# Reshaping a nanobody against a DUF4406 protein

The target is a DUF4406 domain-containing protein. Its binding site spans several helices, a short stretch of strand and neighbouring loops, with a mix of aromatic, polar and charged residues.

Target sequence: MSKTIFISQPMGGLSDEQVLQERTAAISKAKALLGEDVAPLETFFDDFGPAAKPLDYLARSIEFLAKADVAIFAPGWKNARGCRIEHQCAEDYGIPVMEV

Starting nanobody (VHH): EVQLVESGGGVVQPGGSLRLSCAASGFTFRIYDLYWYRQAAGIERELIASINDLGDTDYVDSVKGRFTISRDNSENTMYLQMNSLRAEDTGLYYCTASDASGSFFRRSGFTYWGQGTLVTVSS

In silico complex, binder last:
């Protein structure tokens, strides 16, 4: 069974294409470092309504983090508020952290 | 209602200085990443400076050392101090605010834009 991974990556100021490119790079690095196949959790949520707030997205992101075997933190995560929150949650609640 | 209002644009001679302001309301300013974009006639908007919620800054090479972005969370205001202005700095300057710095998909409208303030550098 492949490792289930959660990808935490900065998205501010980036196009959708740049975000997907960075995600693909993070997945490749995680696979290389873990030495096995990985199964990324799908965290591109598209089913929120127009009343949704950024906190709703973060809450669901944390819910998905709880399911991960390893949490992968992409370059620049320290500069992104949401990534810093996810990193703290992973550390405090015992989800293994890999900074790529 | 979210509002971003730029001010401080004007006409200045080469080598001069201007300070742009971006006054924000309608959202929790302190947790948003903030950006300045500029647009010269006939050219696409260019990201020139950014400042995150921690106060970390970044600049494009063409303005580095001449422009300084800052934020005052107590006044809900972002600034751009522009020194040593050049003719090529002429353009419409926009402020933006975005809370899309997390790991979740950003299909939401969490990015807000101002109307722009005009800067003209001419002799």
């Amino acid at each position: 069974m492949s490792k289930t991974i959660f990808i935490s990556q900065p998205m501010g100021g980036l196009s959708d294409e740049q975000v997907l490119q960075e995600r693909t790079a993070a997945i490749s690095k995680a696979k290389a470092l873990l030495g096995e196949d990985v199964a990324p959790l799908e965290t591109f949520f598209d089913d929120f309504g127009p009343a949704a707030k950024p906190l709703d997205y973060l809450a669901r992101s944390i819910e998905f983090l709880a399911k991960a075997d390893v949490a992968i933190f992409a370059p620049g995560w320290k500069n992104a508020r949401g990534c810093r929150i996810e990193h703290q949650c992973a550390e405090d609640y015992g989800i293994p952290v890999m900074e790529v | 209602e979210v509002q971003l209002v730029e001010s401080g644009g004007g006409v200045v001679q080469p080598g001069g200085s201007l300070r742009l302001s971006c006054a924000a309301s309608g959202f929790t300013f302190r947790i948003y990443d903030l950006y300045w974009y500029r647009q010269a006639a006939g050219i696409e908007r260019e990201l020139i400076a950014s400042i995150n919620d921690l106060g970390d800054t970044d600049y494009v090479d063409s303005v580095k050392g001449r422009f300084t972005i800052s934020r005052d969370n107590s006044e809900n205001t972002m600034y751009l101090q522009m020194n040593s202005l050049r003719a090529e700095d002429t353009g419409l300057y926009y402020c933006t605010a975005s809370d899309a710095s997390g790991s979740f998909f950003r299909r939401s409208g969490f990015t807000y834009w101002g109307q722009g303030t005009l800067v003209t550098v001419s002799s």

None of these nanobodies has been made or assayed; all structures and binding effects are computed predictions.

Numbering runs sequentially along each chain and follows no antibody scheme. Every change is made in the binder, and each design is compared with the template, the best design so far.

## 1. I31E + R106D

Binder Ile31 in CDR1 rests against target Arg81. Binder Arg106 in CDR3 forms a salt bridge with target Asp16 and hydrogen-bonds to the Leu14 backbone. What happens when both become acidic?

Result: Predicted binding is reduced, and the template stays. The binder cannot be placed reliably, so its new contacts are unknown. Charge reversal beside target Asp16 plausibly turns attraction into repulsion.

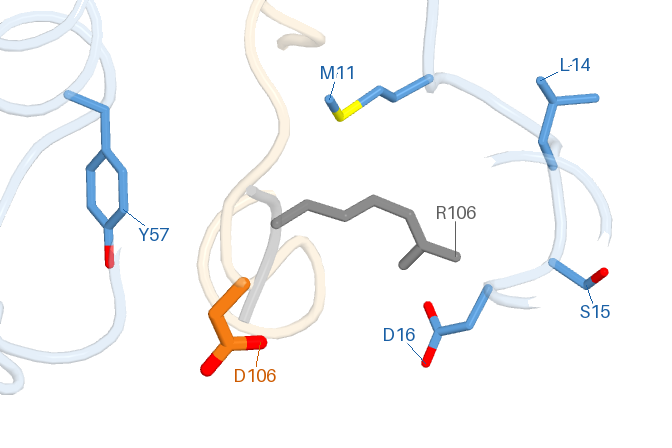
R106D near target Leu14 and Asp16, with the old side chain gray, the new one orange and target residues blue. Throughout, dashed lines are the polar contacts of just the one model drawn; the text follows the consensus of the predictions, so the two can differ.

## 2. A100D + S101I

In CDR3, Ala100 has no consistent partner, while Ser101 grazes target Gln9, Pro10, Met11 and Gly82. How do aspartate and isoleucine fare here?

Result: Predicted binding is essentially unchanged, so neither is kept. Asp100 hydrogen-bonds to the backbone of target Met11, Gly12 and Gly82, Ile101 meets target Pro54, and binder Asp99 pairs with target Arg81. The added contacts bring no net gain, perhaps because one change offsets the other.

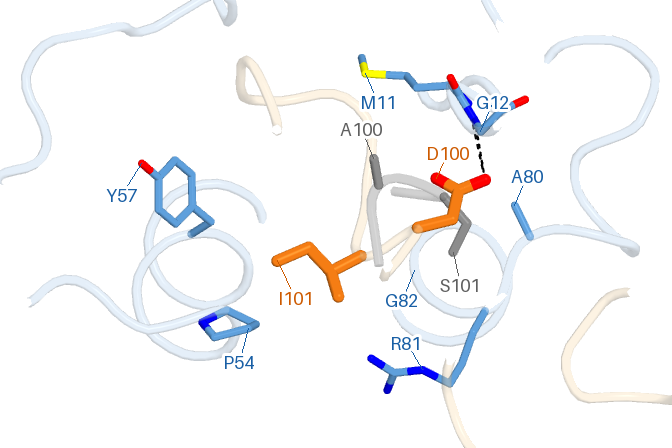
A100D + S101I with target Met11, Gly12, Pro54 and Gly82.

## 3. G102I + F105V

CDR3 Gly102 lightly brushes target Gln9, Met11, Gly82 and Cys83, and binder Phe105 lies against target Phe44 and Phe45. What follows from enlarging the first and shrinking the second?

Result: This is a poorer predicted binder. Ile102 reaches target Pro54 and Tyr57, and Val105 contacts Tyr57 instead of the phenylalanines. Binder Ser103 loses target Phe6 and Ser61. Lost aromatic packing or a crowded loop could be responsible.

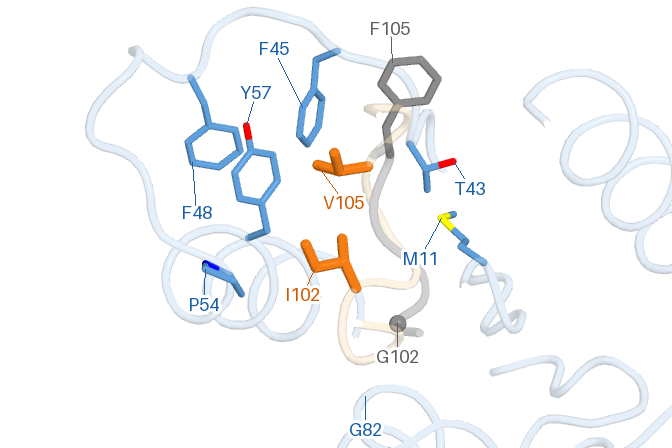
G102I + F105V with target Phe45, Pro54 and Tyr57.

## 4. Y35S + L54E

CDR1 Tyr35 covers target Gly12 and Gly13, hydrogen-bonding to the latter's backbone. CDR2 Leu54 leans on target Arg84. What do serine and glutamate do in their places?

Result: Predicted binding is greatly reduced, and no dependable complex emerges. Glutamate could in principle pair with the arginine, so removal of the tyrosine ring is the likelier cause, though the changes are not separated.

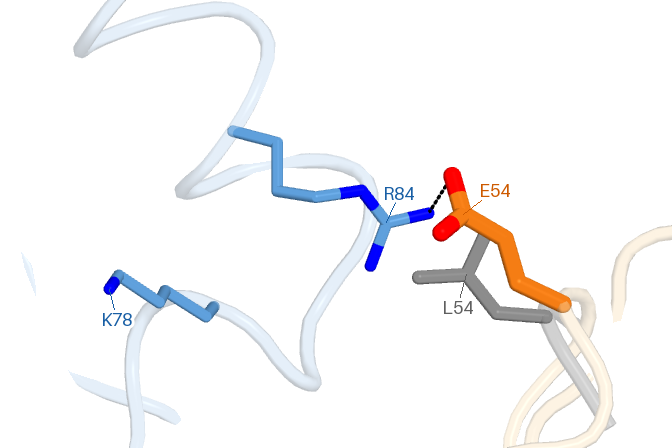
L54E beside target Lys78 and Arg84.

## 5. D56N + F104I

CDR2 Asp56 only just reaches target Asn79, while CDR3 Phe104 sits against target Phe45 and Tyr57. How do a neutral amide and a branched aliphatic side chain compare?

Result: Predicted binding is improved, and both changes enter the template. Asn56 hydrogen-bonds to target Asn79. Ile104 keeps both aromatic partners and adds target Thr43, Arg60 and Ser61. Binder Ser103 trades a hydrogen bond to target Ser61 for bonds to Ser8 and the Gln9 backbone. Isoleucine may seat the loop more snugly, but either change could supply the gain.

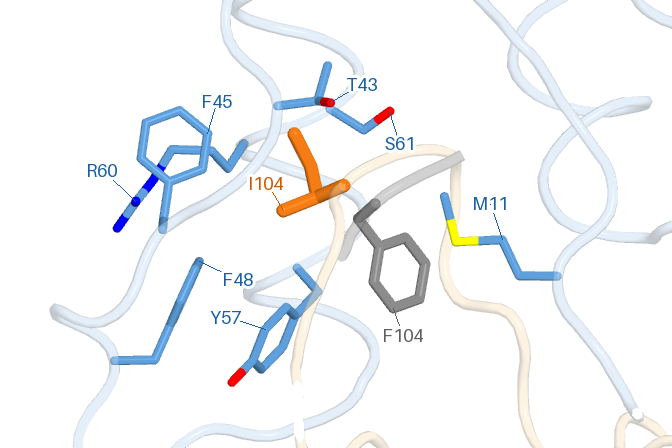
F104I among target Thr43, Phe45, Tyr57, Arg60 and Ser61.

## 6. G102I + R107F

Binder Gly102 now skims target Met11, Leu58, Ser61, Gly82 and Glu86, and binder Arg107 contacts target Phe44. What if both CDR3 positions become large and hydrophobic?

Result: The design is a poorer predicted binder. Ile102 touches target Pro54, while Phe107 finds no lasting partner. Binder Ser103 loses target Phe6 and Ser8, suggesting, as in design 3, that bulk at 102 displaces its neighbour.

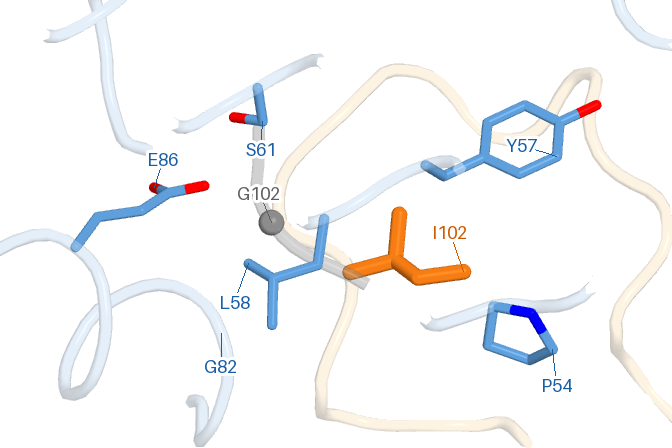
G102I with target Pro54, Leu58, Ser61 and Glu86.

## 7. Y35L + S103Q

Binder Tyr35 lies over target Gly12 and Gly13. CDR3 Ser103 nestles against target Phe6 and hydrogen-bonds with Ser8, Gln9, Ser61 and Glu86. What is the effect of leucine and glutamine?

Result: Predicted binding is sharply reduced. The binder shifts, Leu35 makes no stable contact, and Gln103 touches target Tyr57 while keeping only Glu86 of the old partners. Glutamine is probably too long for the serine's niche, and leucine lacks tyrosine's flat ring and hydroxyl.

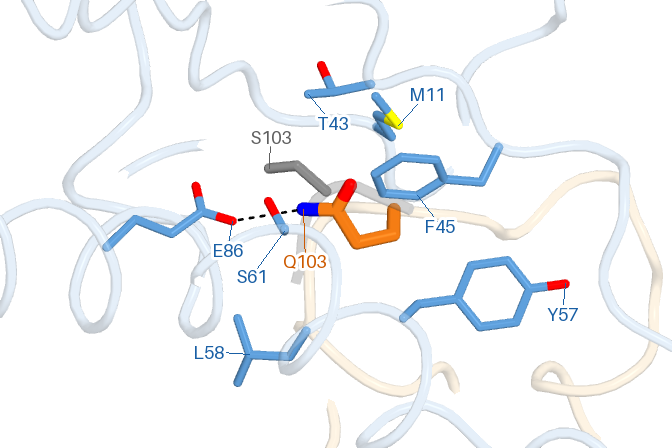
S103Q near target Tyr57, Ser61 and Glu86, with the old binder laid onto the new pose.

## 8. L54Q + A100D

Binder Leu54 rests on target Arg84, and binder Ala100 makes only glancing contact with target Gly82. What happens when both turn polar?

Result: This is a better predicted binder and becomes the template. Gln54 stays against target Arg84 and adds a hydrogen bond to it. Asp100 fits against target Pro10, Met11, Gly12 and Ala80, bonding to the Met11 and Gly12 backbone and, through its own backbone, to Gly82. Binder Ile31 and Tyr32 also reach target Pro54. A carboxylate suits exposed backbone NH groups, but A100D gives no net gain in design 2, so the credit belongs to the pair.

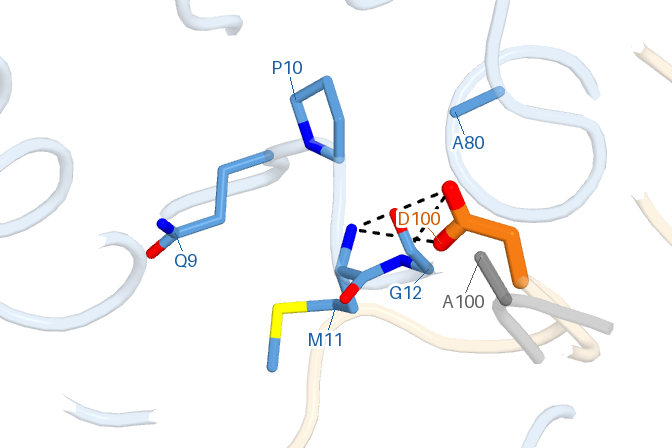
A100D beside target Pro10, Met11, Gly12 and Ala80.

## 9. D100P + S101D

Binder Asp100 bonds to the backbone of target Met11, Gly12 and Gly82, and binder Ser101 touches target Pro54. What if proline takes position 100 and the acid moves one place along?

Result: The design is a far poorer predicted binder, with no trustworthy placement on the target. Proline has neither a carboxylate nor a backbone NH, so it probably breaks these bonds. A charge beside target Pro54 may add to the cost.

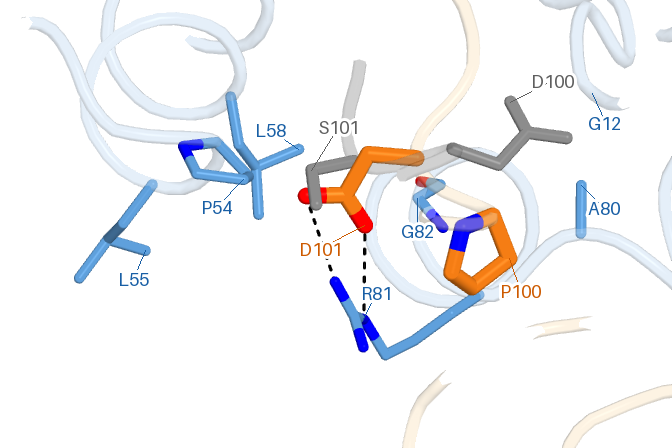
D100P + S101D with target Gly12, Pro54 and Gly82.

## 10. S98H + S108F

In CDR3, Ser98 touches target Gly12 and bonds to the Gly13 backbone, while Ser108 has no regular contact. How does the design respond to rings at both positions?

Result: Predicted binding is about the same, and the template stays. His98 keeps target Gly12 but not the hydrogen bond, and binder Asp100 loses target Pro10 and Met11. Phe108 remains unengaged. The contacts do not explain why these losses cost so little.

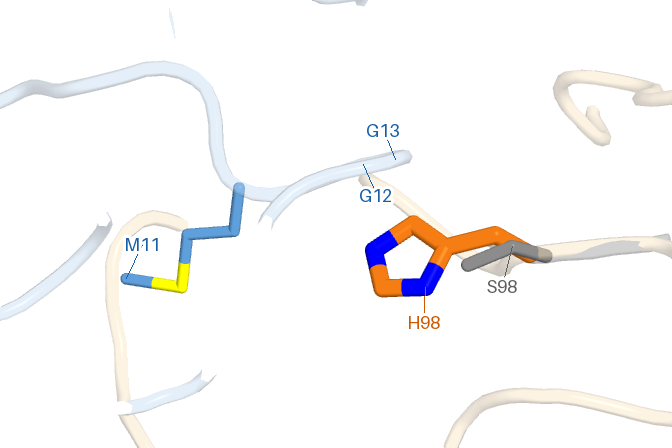
S98H beside target Met11, Gly12 and Gly13.

## 11. D100Y + I104F

Binder Asp100 holds the target loop around Met11, and binder Ile104 sits among target Phe45, Phe48, Tyr57, Arg60 and Ser61. What comes of making both aromatic?

Result: Predicted binding is greatly reduced. The binder moves, leaving Tyr100 against target Met11 without the hydrogen bonds, and Phe104 against target Phe44, Phe45 and Tyr57. Both rings may be too bulky for the spaces their predecessors fill.

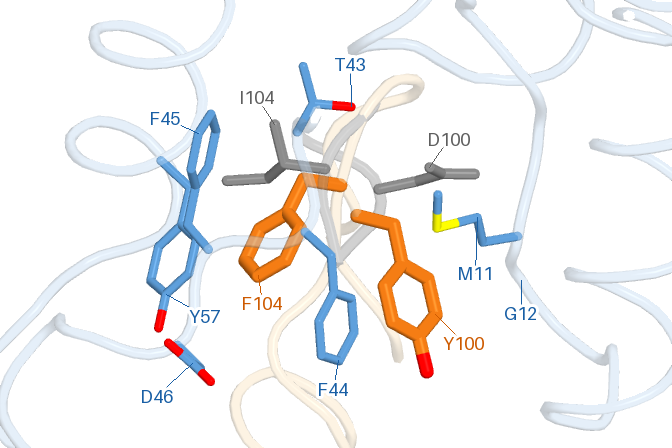
D100Y + I104F with target Met11, Phe44, Phe45 and Tyr57.

## 12. D53Q + G102V

CDR2 Asp53 forms salt bridges with target Arg81 and Arg84. Binder Gly102 lies just within reach of target residues including Tyr57, Leu58, Ser61 and Glu86. How do glutamine and valine fare?

Result: This is a much poorer predicted binder, and its position on the target is uncertain. Glutamine cannot form salt bridges and valine probably crowds a narrow space; either could account for the drop.

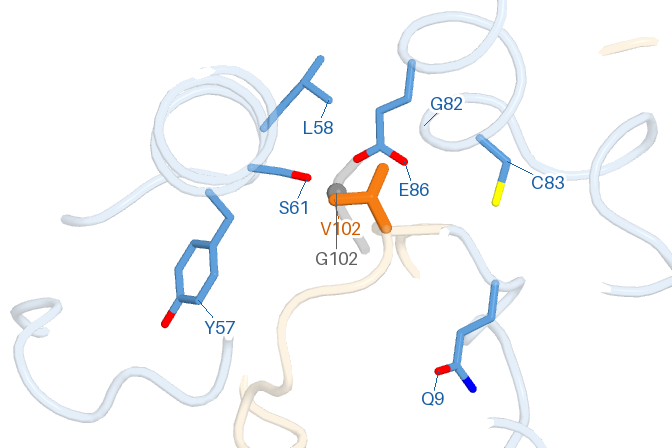
G102V among target Tyr57, Leu58, Ser61, Gly82 and Glu86.

## 13. G102N + S108N

Binder Gly102 grazes the target helix bearing Tyr57 and Leu58, while binder Ser108 has no settled partner. What does asparagine do at both positions?

Result: Predicted binding is strongly reduced. Asn102 presses on target Tyr57 and Leu58, Asn108 stays free, and binder Ile31 and Tyr32 lose target Pro54. Since position 108 accepts phenylalanine in design 10, the side chain added at 102 is the likelier cause.

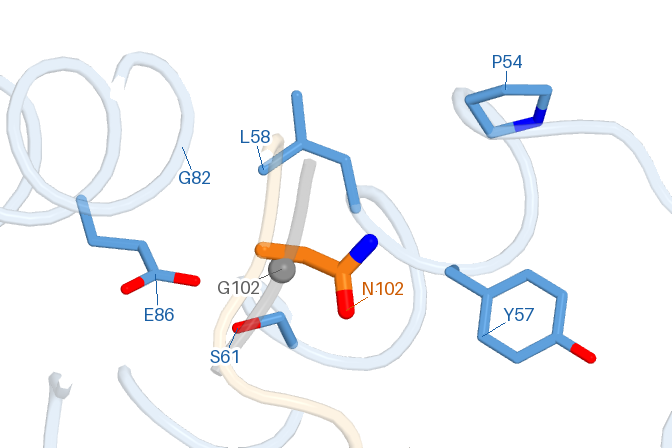
G102N with target Pro54, Tyr57 and Leu58.

## 14. D99T + S103T

CDR3 Asp99 touches target Pro54, and binder Ser103 hydrogen-bonds with target Ser8, Gln9, Ser61 and Glu86. What happens with threonine in each place?

Result: The design is a far poorer predicted binder. Thr99 still meets Pro54, and Thr103 keeps most contacts but loses the bond to target Ser8. CDR1 loses its Pro54 contacts and a bond to target Gly12. The local differences look small for such a drop; the extra methyl at 103 or the missing charge at 99 may alter how the binder sits.

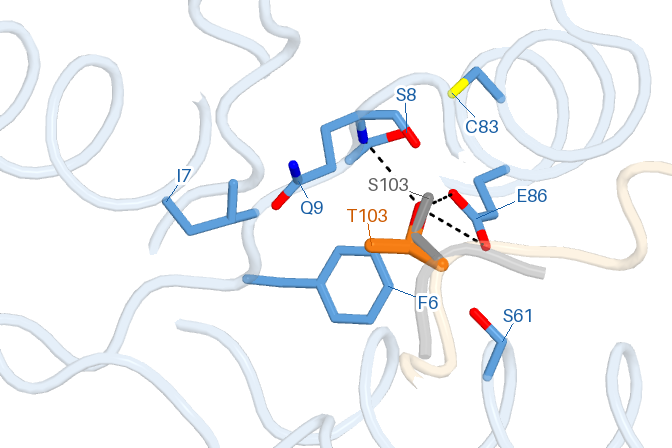
S103T with target Phe6, Ser8, Gln9, Ser61 and Glu86.

## 15. S101T + F110L

In CDR3, Ser101 contacts target Pro54, and Phe110 brushes the target loop from Met11 to Leu14. How do threonine and leucine compare?

Result: Predicted binding is reduced. Thr101 adds target Leu58 and Leu110 finds target Tyr57, but binder Ser98 and Arg107 lose target Gly13 and Asp46, respectively. The new packing may draw CDR3 away from its other partners.

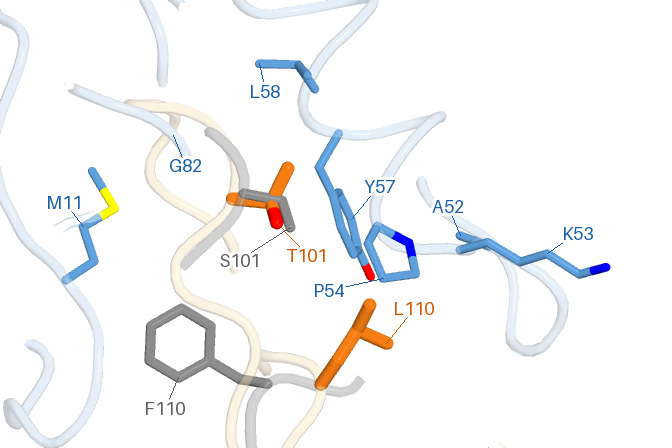
S101T + F110L with target Pro54, Tyr57 and Leu58.

## 16. F105W + R106V

Binder Phe105 now lies among target Met11, Val19, Leu20, Arg23 and Phe44, its backbone paired with Thr43 and Phe45. Binder Arg106 rests on target Phe48 and Tyr57. What follows from a larger ring and a shorter neighbour?

Result: This is a poorer predicted binder. Trp105 keeps the backbone bonds but loses target Leu20 and Arg23, while Val106 retains both aromatic partners. Tryptophan may fit the pocket less deeply, and losing arginine's length or charge could also matter.

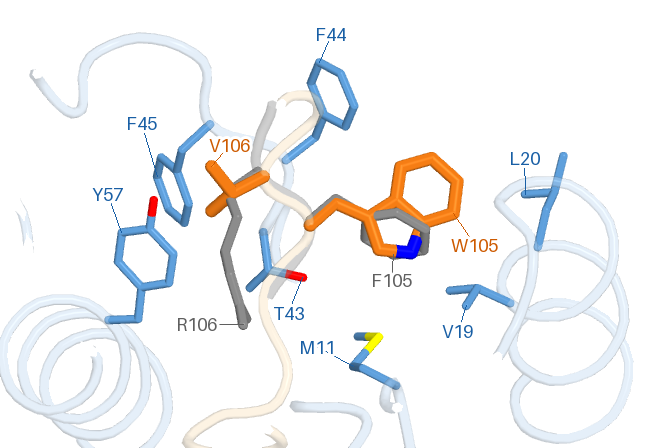
F105W + R106V with target Met11, Val19, Leu20, Phe44 and Tyr57.

## 17. S101P + S103P

Binder Ser101 touches target Pro54, while binder Ser103 bonds to target Ser8, Gln9, Ser61 and Glu86 using both side chain and backbone. What does stiffening the loop with prolines do?

Result: Predicted binding is greatly reduced, and no reliable arrangement is found. Proline removes the hydroxyl and backbone NH at 103, and the pair probably distorts the loop.

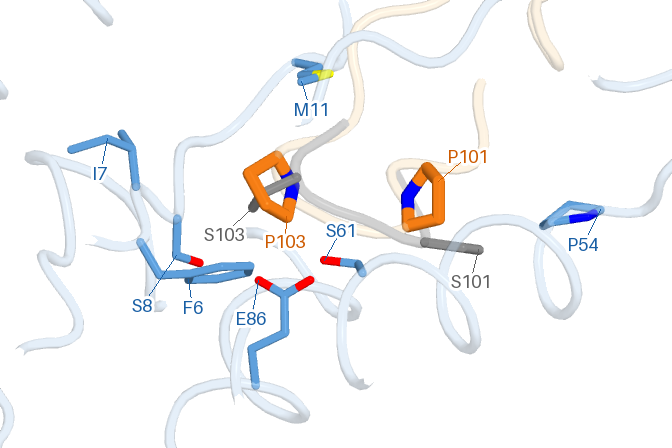
S101P + S103P with target Phe6, Ser8, Pro54, Ser61 and Glu86.

## 18. D53I + R107K

Binder Asp53 pairs with target Arg81 and Arg84, and binder Arg107 lies against target Asp46. What if the first becomes hydrophobic and the second stays positive?

Result: The design is a much poorer predicted binder. Ile53 touches target Arg81, but the salt bridges are gone, as is the bond from binder Asn52 to target Asn79. Lys107 keeps Asp46 and adds a backbone bond to target Phe45, so the lost acid is the more plausible cause.

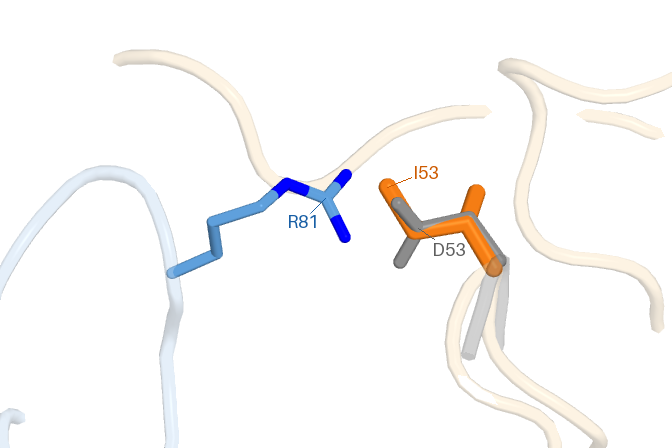
D53I beside target Arg81, with the old binder laid onto the new pose.

## 19. D99R + F105I

Binder Asp99 contacts target Pro54, and binder Phe105 fills the pocket lined by target Met11, Val19, Leu20, Arg23 and Phe44. What do a charge reversal and a smaller hydrophobic residue bring?

Result: Predicted binding is sharply reduced. Arg99 scarcely reaches Pro54, and Ile105 keeps only target Met11, losing the backbone bonds too. An underfilled pocket is a likely reason, and positive charge at 99 may be unwelcome near target Arg81.

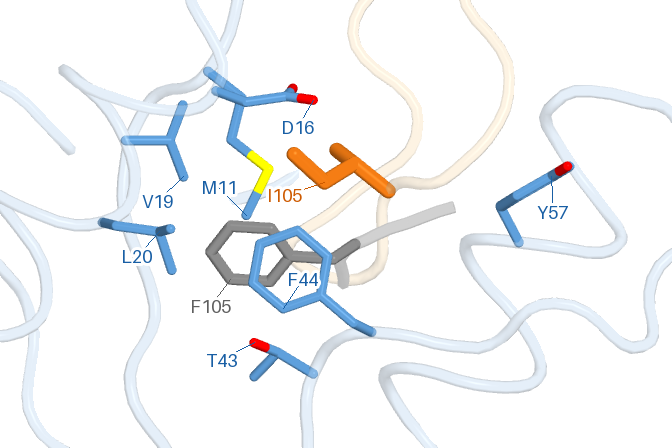
F105I with target Met11, Val19, Leu20 and Phe44.

## The best design and what the target wants

Design 8 is the best overall, carrying L54Q + D56N + A100D + F104I. It is a far better predicted binder than the starting nanobody, though its modelled interface is only moderately certain.

Final sequence: EVQLVESGGGVVQPGGSLRLSCAASGFTFRIYDLYWYRQAAGIERELIASINDQGNTDYVDSVKGRFTISRDNSENTMYLQMNSLRAEDTGLYYCTASDDSGSIFRRSGFTYWGQGTLVTVSS

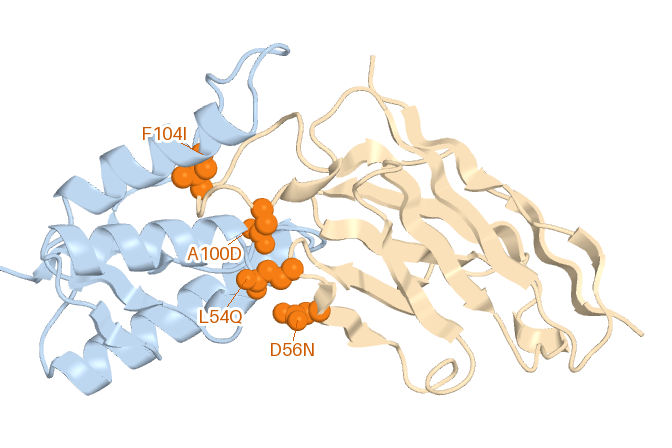
The whole final complex, with the target pale blue, the binder pale orange and side chains that differ from the start as orange spheres.

Because the changes come in pairs, preferences at single positions are inferences. CDR3 carries most of the interface. There the predictions favor aspartate at 100 against the backbone of target Met11 and Gly12, followed by a compact Ser101, Gly102 and Ser103 that place a hydroxyl by target Ser8 and Glu86. They then favor a branched aliphatic Ile104 between target Phe45 and Tyr57, and a phenyl ring at 105 in the pocket by target Val19 and Leu20.

In CDR2, the predictions favor an acid at 53 facing target Arg81 and Arg84, with amides at 54 and 56 bonding to target Arg84 and Asn79. In CDR1, they favor Tyr35 over target Gly12 and Gly13.

The changes to avoid, judging by predicted binding, are added bulk at 102 or 103, proline at 100, 101 or 103, a larger or smaller residue at 105, and loss of binder Tyr35, Asp53 or possibly Asp99. Extra contacts appear to be worth little when they disturb these positions.